An arginine at the end of a helix, next to an aspartate in the following loop, marked the site studied here on a nucleotidyltransferase domain-containing protein from Mucilaginibacter. The binder was an antibody Fv. All structures and effects on binding came from a prediction model, and nothing was measured.

Target sequence: MITAFNLIRETLHHNSDITGPISAFAFGSATRPDTKPNDMDLLIVYHEAWQPELIRQLLRDIHLPIHLIFMLPDEQIETNFIALQECIALEF

Starting Fv: VH: QVQLVQSGAEVKKPGASVKVSCKASGYDFTDYAIHWVRQAPGQGLEWMGETLDDGRGTTYNEKFKGKATMTRDTSTSTAYMELSSLRSEDTAVYYCTIGLDALTPGEYWGQGTLVTVSS VL: DIVMTQTPLSLSVTPGQPASISCRSSQSFRDKPAKLFLEWYLQKPGQSPKLLIYKLSKRASGVPDRFSGSGSGTGFTLKISRVEAEDVGVYYCFQGFYDPRTFGGGTKLEIK

The predicted pose of the binder on its target:
Amino acid sequence: MITAFNLIRETLHHNSDITGPISAFAFGSATRPDTKPNDMDLLIVYHEAWQPELIRQLLRDIHLPIHLIFMLPDEQIETNFIALQECIALEF
Amino acid sequence: QVQLVQSGAEVKKPGASVKVSCKASGYDFTDYAIHWVRQAPGQGLEWMGETLDDGRGTTYNEKFKGKATMTRDTSTSTAYMELSSLRSEDTAVYYCTIGLDALTPGEYWGQGTLVTVSS
Amino acid sequence: DIVMTQTPLSLSVTPGQPASISCRSSQSFRDKPAKLFLEWYLQKPGQSPKLLIYKLSKRASGVPDRFSGSGSGTGFTLKISRVEAEDVGVYYCFQGFYDPRTFGGGTKLEIK
Repeated sequence: MITAFNLIRETLHHNSDITGPISAFAFGSATRPDTKPNDMDLLIVYHEAWQPELIRQLLRDIHLPIHLIFMLPDEQIETNFIALQECIALEF
Repeated sequence: QVQLVQSGAEVKKPGASVKVSCKASGYDFTDYAIHWVRQAPGQGLEWMGETLDDGRGTTYNEKFKGKATMTRDTSTSTAYMELSSLRSEDTAVYYCTIGLDALTPGEYWGQGTLVTVSS
Repeated sequence: DIVMTQTPLSLSVTPGQPASISCRSSQSFRDKPAKLFLEWYLQKPGQSPKLLIYKLSKRASGVPDRFSGSGSGTGFTLKISRVEAEDVGVYYCFQGFYDPRTFGGGTKLEIK
């Protein structure tokens, strides 16, 4: 798996004292071992309205572009996004 | 250990250009943005901009657009800042700096490069 | 651009006494995430700047616990509970949330 996922996990871990509870998931082409995408797709399941902007700013200096999708827990459940997109959890 | 080593002092005449280098070691150069900070003699610090990975773009403080060009060479782990059309007010110490995330952009600093512009 | 205004411009402190440095922003940082990008740097004579405080109030590695940061809205404060000779230099606040990222004008600390 590419170095950028490790960098995202480390950034979120290092700043977990300020992000509040969130869950992060990788999806799209960057999760496949035989591709070299130019960007990463990341789902954040969040709980408070201030969290998306904090996460955007926290990750802005990561060297690959990150396409961020934010969902509330109910939105994720209703869309079944994690299962349908075959997301991989980023544990941090 | 993370280190940023900058090129040496430069003396230039008005109208010339200068290219300052910042060689990085002790981390994966492609993982983090390089920031540039200016300090005119006896003055405070000014953030000039940042360079992300190759080809993705550079964010400039609007004050320095057209004056500064920031680039990177991943093969040598070296960042560059070129100043064009130098004027006496461009005399300053120029620092490169990195942070290992957006909350600590100034965690590691180069030693600074004095650029003197005089006729 | 966010202007960060520091006061005082300089101060002289007897060793062992407290010091307080203020930084005022031209816009309120009422939003929860913006104030978390507030930092303090110390530039000792002849040296590059060094990070002291980040996330508004968290000390960087190796920074003594006599340094503390706080604030909200437009007002932010760096406190030194007992000033030591090694603390001389120029202190800068920094906001890293809004582009362009901006430093305060600096506060020079001297020993009396």

Binder residues carry the prefix H: (heavy chain) or L: (light chain) and are numbered sequentially along each chain, not by an antibody scheme. Target residues have no prefix. Each design was built from and compared with the parent, the best design up to that point.

The first design changed L:phenylalanine 37 to isoleucine in CDR-L1 and L:glycine 96 to leucine in CDR-L3. The phenylalanine had rested against Leu54 and Gln57, and the glycine backbone had hydrogen-bonded to Arg60. The variant was predicted to bind more weakly and was dropped. Its placement was too uncertain for contacts to be read, although losing the aromatic ring or crowding position 96 could have contributed.

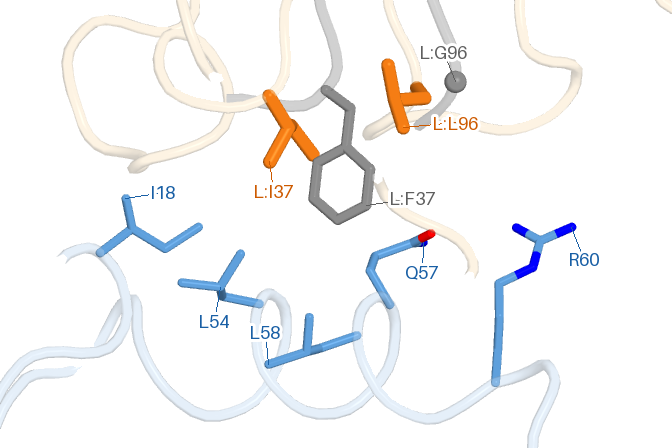
L:Phe37 to isoleucine and L:Gly96 to leucine near Leu54, Gln57 and Arg60, with old side chains gray, new ones orange and target residues blue. The close-ups each come from a single predicted structure, whose polar contacts are dashed; the text follows the consensus of the predictions, so the two can differ.

The second design changed H:aspartate 31 to leucine in CDR-H1 and H:alanine 102 to glycine in CDR-H3, residues that had touched Leu7 and Leu58, respectively. It was predicted to bind more tightly and became the parent. H:Leu31 reached Thr3 as well as Leu7, while H:Gly102 only grazed the target. A nonpolar side chain probably suited Leu7 better than a carboxylate, though the substitutions were not tested separately.

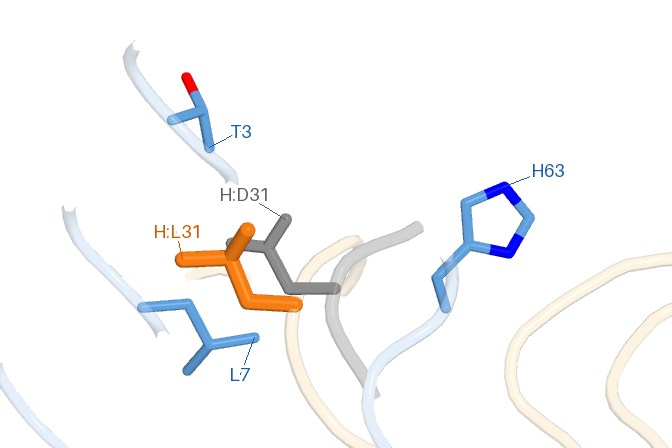
H:Asp31 to leucine, with Thr3, Leu7 and His63.

Design 3 changed H:aspartate 53 to serine in CDR-H2, together with H:leucine 103 to isoleucine and H:proline 105 to glutamate in CDR-H3. The aspartate had lain against His63 and the leucine against Leu58, while the proline had no stable contact. Tighter binding was predicted, and all three were carried forward. H:Ser53 added a hydrogen bond to His63, H:Ile103 kept the Leu58 contact, and H:Glu105 formed a salt bridge with Arg60. Either new polar interaction may have helped.

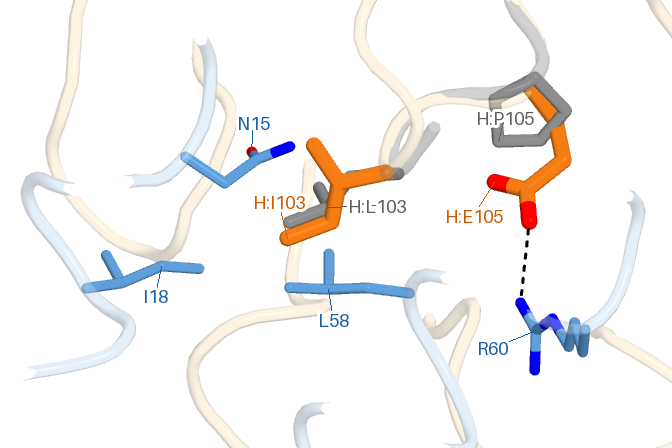
H:Leu103 to isoleucine and H:Pro105 to glutamate, with Leu58 and Arg60.

Design 4 paired H:glycine 57 to glutamate in CDR-H2 with L:lysine 32 to proline in CDR-L1. Of the old residues, only the lysine had a steady partner, Trp50. The pair was predicted to bind much more weakly and was discarded. The contacts did not explain this, since L:Pro32 still met Trp50 and H:Glu57 remained unengaged. Removing a glycine or introducing a proline can restrict a loop's conformations, which may have mattered.

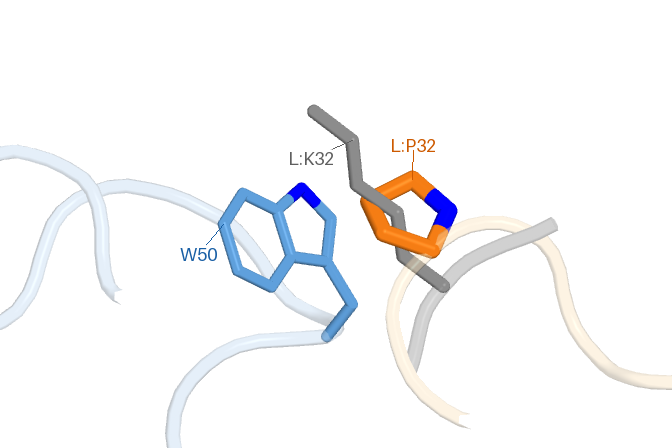
L:Lys32 to proline beside Trp50.

In design 5, H:isoleucine 103 to arginine altered a contact with Leu58, and L:arginine 30 to proline altered the CDR-L1 residue paired with Glu53. Predicted binding was weaker, so the parent stood. H:Arg103 still touched Leu58, but L:Pro30 made no lasting contact. The lost salt bridge and the charge placed beside a leucine were both plausible costs.

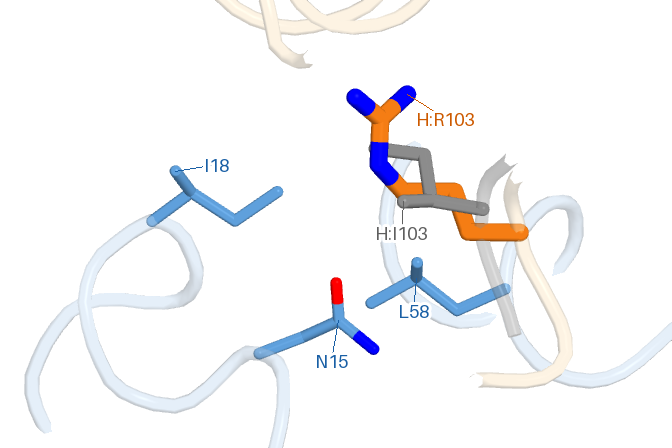
H:Ile103 to arginine, with Asn15, Ile18 and Leu58.

Design 6 changed H:aspartate 28 to phenylalanine in CDR-H1 and L:lysine 58 to tyrosine in CDR-L2. The aspartate had no regular partner, and the lysine had formed a salt bridge with Asp17. This design was predicted to bind more weakly and was set aside. L:Tyr58 lay against Asp17 and hydrogen-bonded to it, perhaps a poor exchange for a charge pair, while H:Phe28 found no surface to cover.

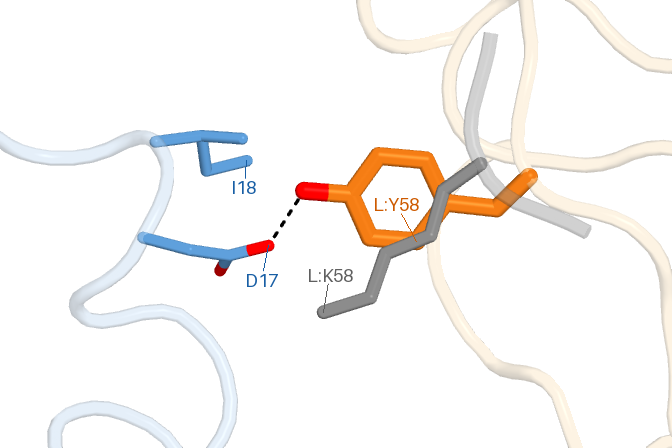
L:Lys58 to tyrosine, with Asp17 and Ile18.

Design 7 combined H:alanine 33 to lysine in CDR-H1 with L:lysine 55 to leucine in CDR-L2. The alanine had touched Asp61. The lysine had hydrogen-bonded to Asn15 and the His14 backbone, paired with Asp17 and leaned on Ile18. Much weaker binding was predicted, and neither was kept. H:Lys33 gained hydrogen bonds to the backbone of Arg60 and Asp61, but H:Leu52 lost touch with Asp61, and L:Leu55 retained only Ile18. Loss of the polar network around L:Lys55 probably contributed.

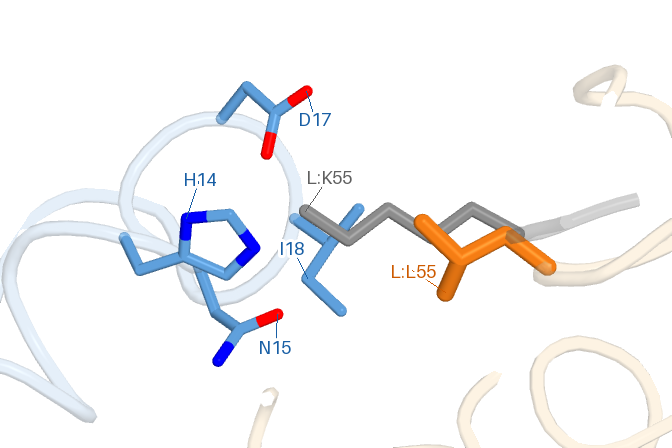
L:Lys55 to leucine, with His14, Asn15, Asp17 and Ile18.

Design 8 changed the same L:lysine 55 to arginine, along with H:glycine 102 to isoleucine, where the glycine had skimmed Thr11, Asn15 and Leu58. It was predicted to bind far more weakly than the parent, which was retained. L:Arg55 preserved the Asp17 and Ile18 contacts but not the hydrogen bonds to His14 and Asn15, and H:Ile102 merely brushed Asn15. Both replacements of L:Lys55 lost these bonds, suggesting that positive charge alone was insufficient, although each came with another substitution.

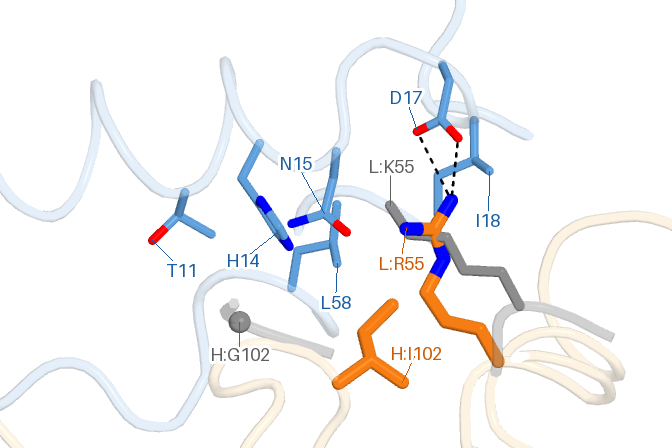
L:Lys55 to arginine and H:Gly102 to isoleucine, with Thr11, His14, Asn15, Asp17 and Leu58.

Design 9 made two CDR-L1 substitutions, L:proline 33 to alanine and L:leucine 38 to phenylalanine. The proline had sat against Glu53 and Leu54, and the leucine had no steady target contact. The result was predicted to bind more tightly and replaced the parent. L:Ala33 only just reached Leu54, and L:Phe38 stayed unengaged, but the Fv shifted on the target. H:Leu31 gained Thr3 and Ala4, and the H:Thr30 backbone bonded to His63, while L:Lys55 gave up Asp17 and Ile18. The benefit therefore seemed indirect, perhaps arising from a reshaped loop.

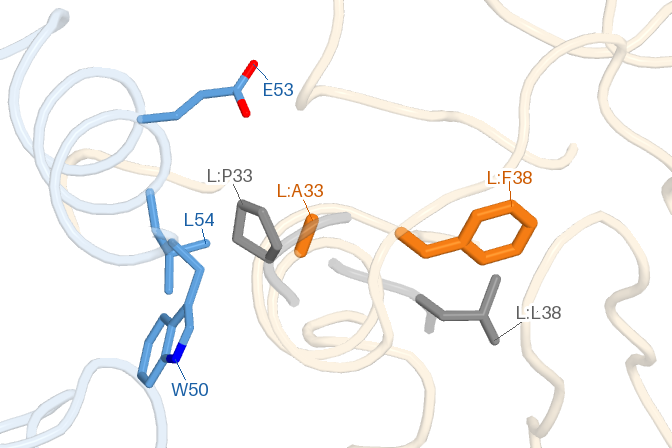
L:Pro33 to alanine and L:Leu38 to phenylalanine, with Trp50, Glu53 and Leu54.

Design 10 changed H:glutamate 50 to threonine in CDR-H2, L:leucine 36 to valine in CDR-L1 and L:glycine 96 to leucine. The glutamate had been near the like-charged Asp61, the leucine had spanned Asn15, Ile18 and Leu54, and the glycine had bonded to Arg60. The combination was predicted to bind more weakly and went no further. H:Thr50 removed the charge opposition and L:Leu96 kept the backbone bond, but L:Val36 reached only Ile18. Reduced packing may have outweighed any electrostatic relief.

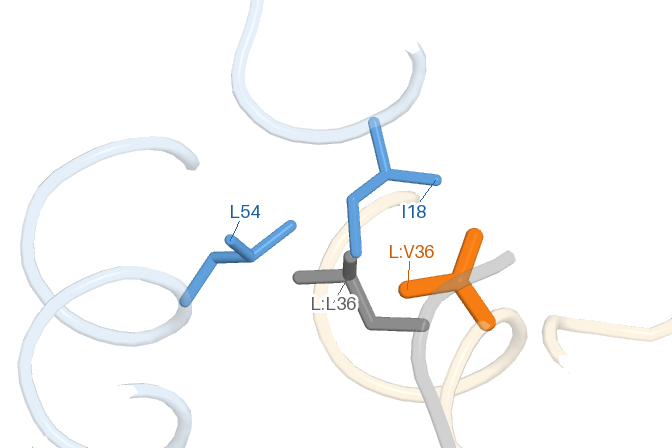
L:Leu36 to valine near Ile18 and Leu54, with the old binder laid onto the new pose.

Design 11 changed H:leucine 31 to tyrosine and H:glycine 57 to leucine. The leucine had covered Thr3, Ala4 and Leu7 and shared a backbone hydrogen bond with His63, whereas the glycine had grazed Pro65. Predicted binding became much weaker, leaving the parent unchanged. No reliable binding geometry emerged. Tyrosine may have been too bulky, or position 57 may have needed glycine, whose replacement had also accompanied a large loss in design 4.

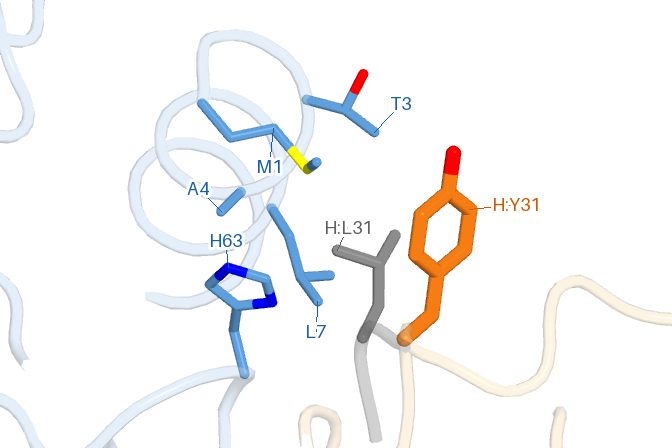
H:Leu31 to tyrosine near Thr3, Ala4, Leu7 and His63, with the variant laid onto the earlier design's pose.

Design 12 changed H:leucine 52 to phenylalanine in CDR-H2, H:glycine 102 to alanine and L:glycine 96 to serine. The leucine had contacted Asp61, His63, Leu64 and Pro65. H:Gly102 had lightly touched Leu58 and Asp61, and L:Gly96 had bonded to Arg60. This set was predicted to bind more tightly and was adopted. H:Phe52 settled against Asp61 and His63, H:Ala102 made only slight contact, and L:Ser96 kept the backbone bond. Although H:Thr30 and H:Leu31 lost their bonds to His63, H:Arg56 now touched it and hydrogen-bonded to the backbone of Arg60 and Ile62. This new grip on the target loop may have accounted for the gain.

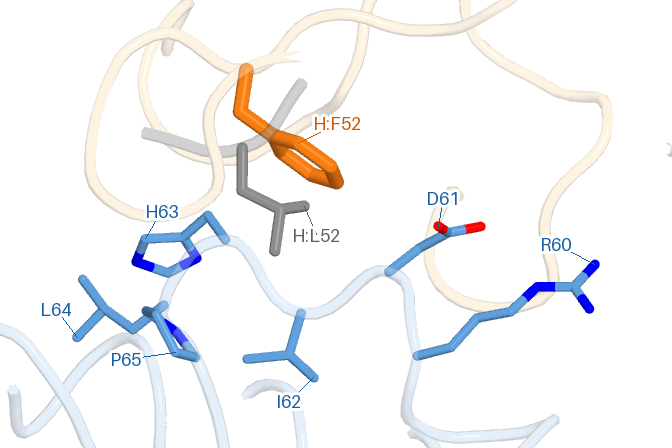
H:Leu52 to phenylalanine beside target residues Arg60 to Pro65.

Design 13 joined H:tyrosine 32 to arginine in CDR-H1 with L:leucine 36 to valine. The tyrosine had rested on Leu7, and the leucine on Asn15, Ile18 and Leu54. The variant was predicted to bind much more weakly and was not pursued. H:Arg32 had no stable contact, and L:Val36 again held only Ile18, so lost nonpolar packing in both chains was a likely cause.

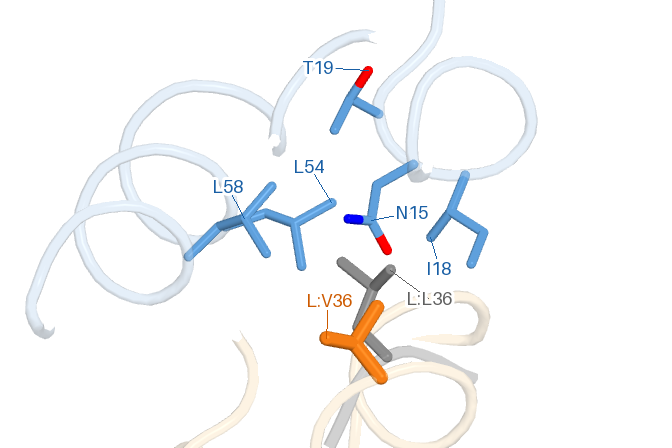
L:Leu36 to valine, with Asn15, Ile18 and Leu54.

Design 14 changed H:arginine 56 to methionine, L:lysine 32 to leucine and, in CDR-L3, L:arginine 101 to tyrosine. H:Arg56 had gripped the target loop, L:Lys32 had lain across Ile18, Trp50 and Leu54, and L:Arg101 had formed a salt bridge with Asp61, close to Arg60. Far weaker binding was predicted, and the parent was kept. The Fv could not be placed with confidence. Removing three positive charges, two of them engaged with the region around Asp61, may have undermined its anchoring.

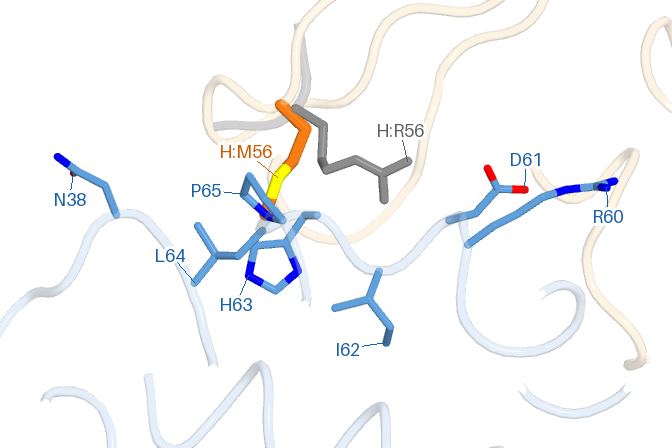
H:Arg56 to methionine near Arg60, Ile62 and His63, with the variant laid onto the earlier design's pose.

Design 15 changed L:phenylalanine 37 to leucine and L:serine 96 to phenylalanine. The ring had contacted Gln57 and Leu58, and the serine backbone had bonded to Arg60. The design was predicted to bind much more weakly and was dropped. L:Phe96 kept that bond, but L:Leu37 touched Leu54 instead, and L:Arg30 and L:Lys32 lost packing. As in design 1, a smaller residue at 37 came with a larger one at 96, so either could have disturbed the fit.

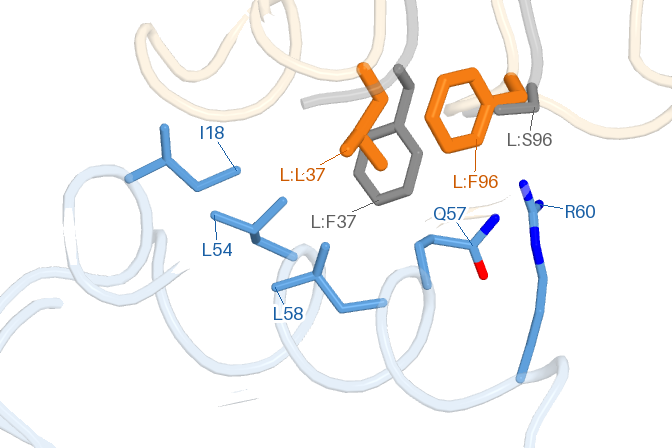
L:Phe37 to leucine and L:Ser96 to phenylalanine, with Leu54, Gln57, Leu58 and Arg60.

Design 12 was the best overall and was predicted, with a confidently modelled interface, to bind much more tightly than the starting Fv. It carried H:Leu31, H:Phe52, H:Ser53, H:Ile103, H:Glu105, L:Ala33, L:Phe38 and L:Ser96, with H:Ala102 restored.

Final Fv: VH: QVQLVQSGAEVKKPGASVKVSCKASGYDFTLYAIHWVRQAPGQGLEWMGETFSDGRGTTYNEKFKGKATMTRDTSTSTAYMELSSLRSEDTAVYYCTIGLDAITEGEYWGQGTLVTVSS VL: DIVMTQTPLSLSVTPGQPASISCRSSQSFRDKAAKLFFEWYLQKPGQSPKLLIYKLSKRASGVPDRFSGSGSGTGFTLKISRVEAEDVGVYYCFQSFYDPRTFGGGTKLEIK

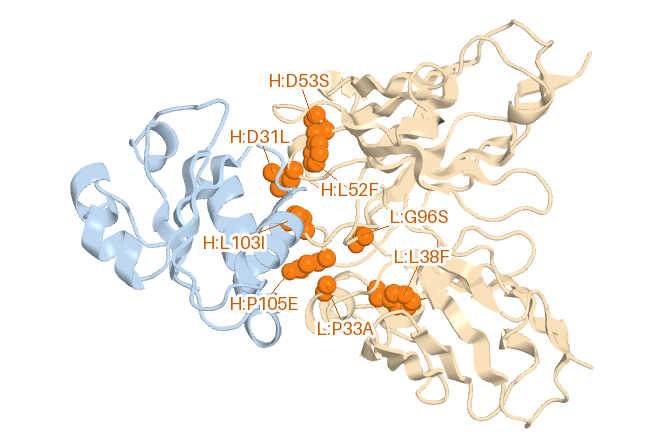
The final complex, with the target pale blue, the binder pale orange and side chains that differ from the start as orange spheres.

Because substitutions came in groups, individual preferences remained inferences. On the helices, the predictions favored nonpolar or aromatic cover: H:Leu31 at Thr3, H:Tyr32 and H:Ile103 at Leu7, L:Leu36 across Ile18 and Leu54, and L:Phe37 and L:Phe97 along Gln57. Around the target loop, they favored the ring of H:Phe52 against His63, H:Arg56 for backbone hydrogen bonds and L:Arg101 opposite Asp61. In the final model, Arg60 was held by the L:Ser96 backbone and a salt bridge from L:Asp99, with H:Glu105 now near Glu10 instead. L:Lys55 bonded to His14 and Asn15, and L:Lys32 lay on Trp50. The predictions disfavored designs that replaced these lysines and arginines, shortened L:Leu36 or L:Phe37, put arginine at H:32 or H:103, or introduced bulk at H:57, H:102 or L:96.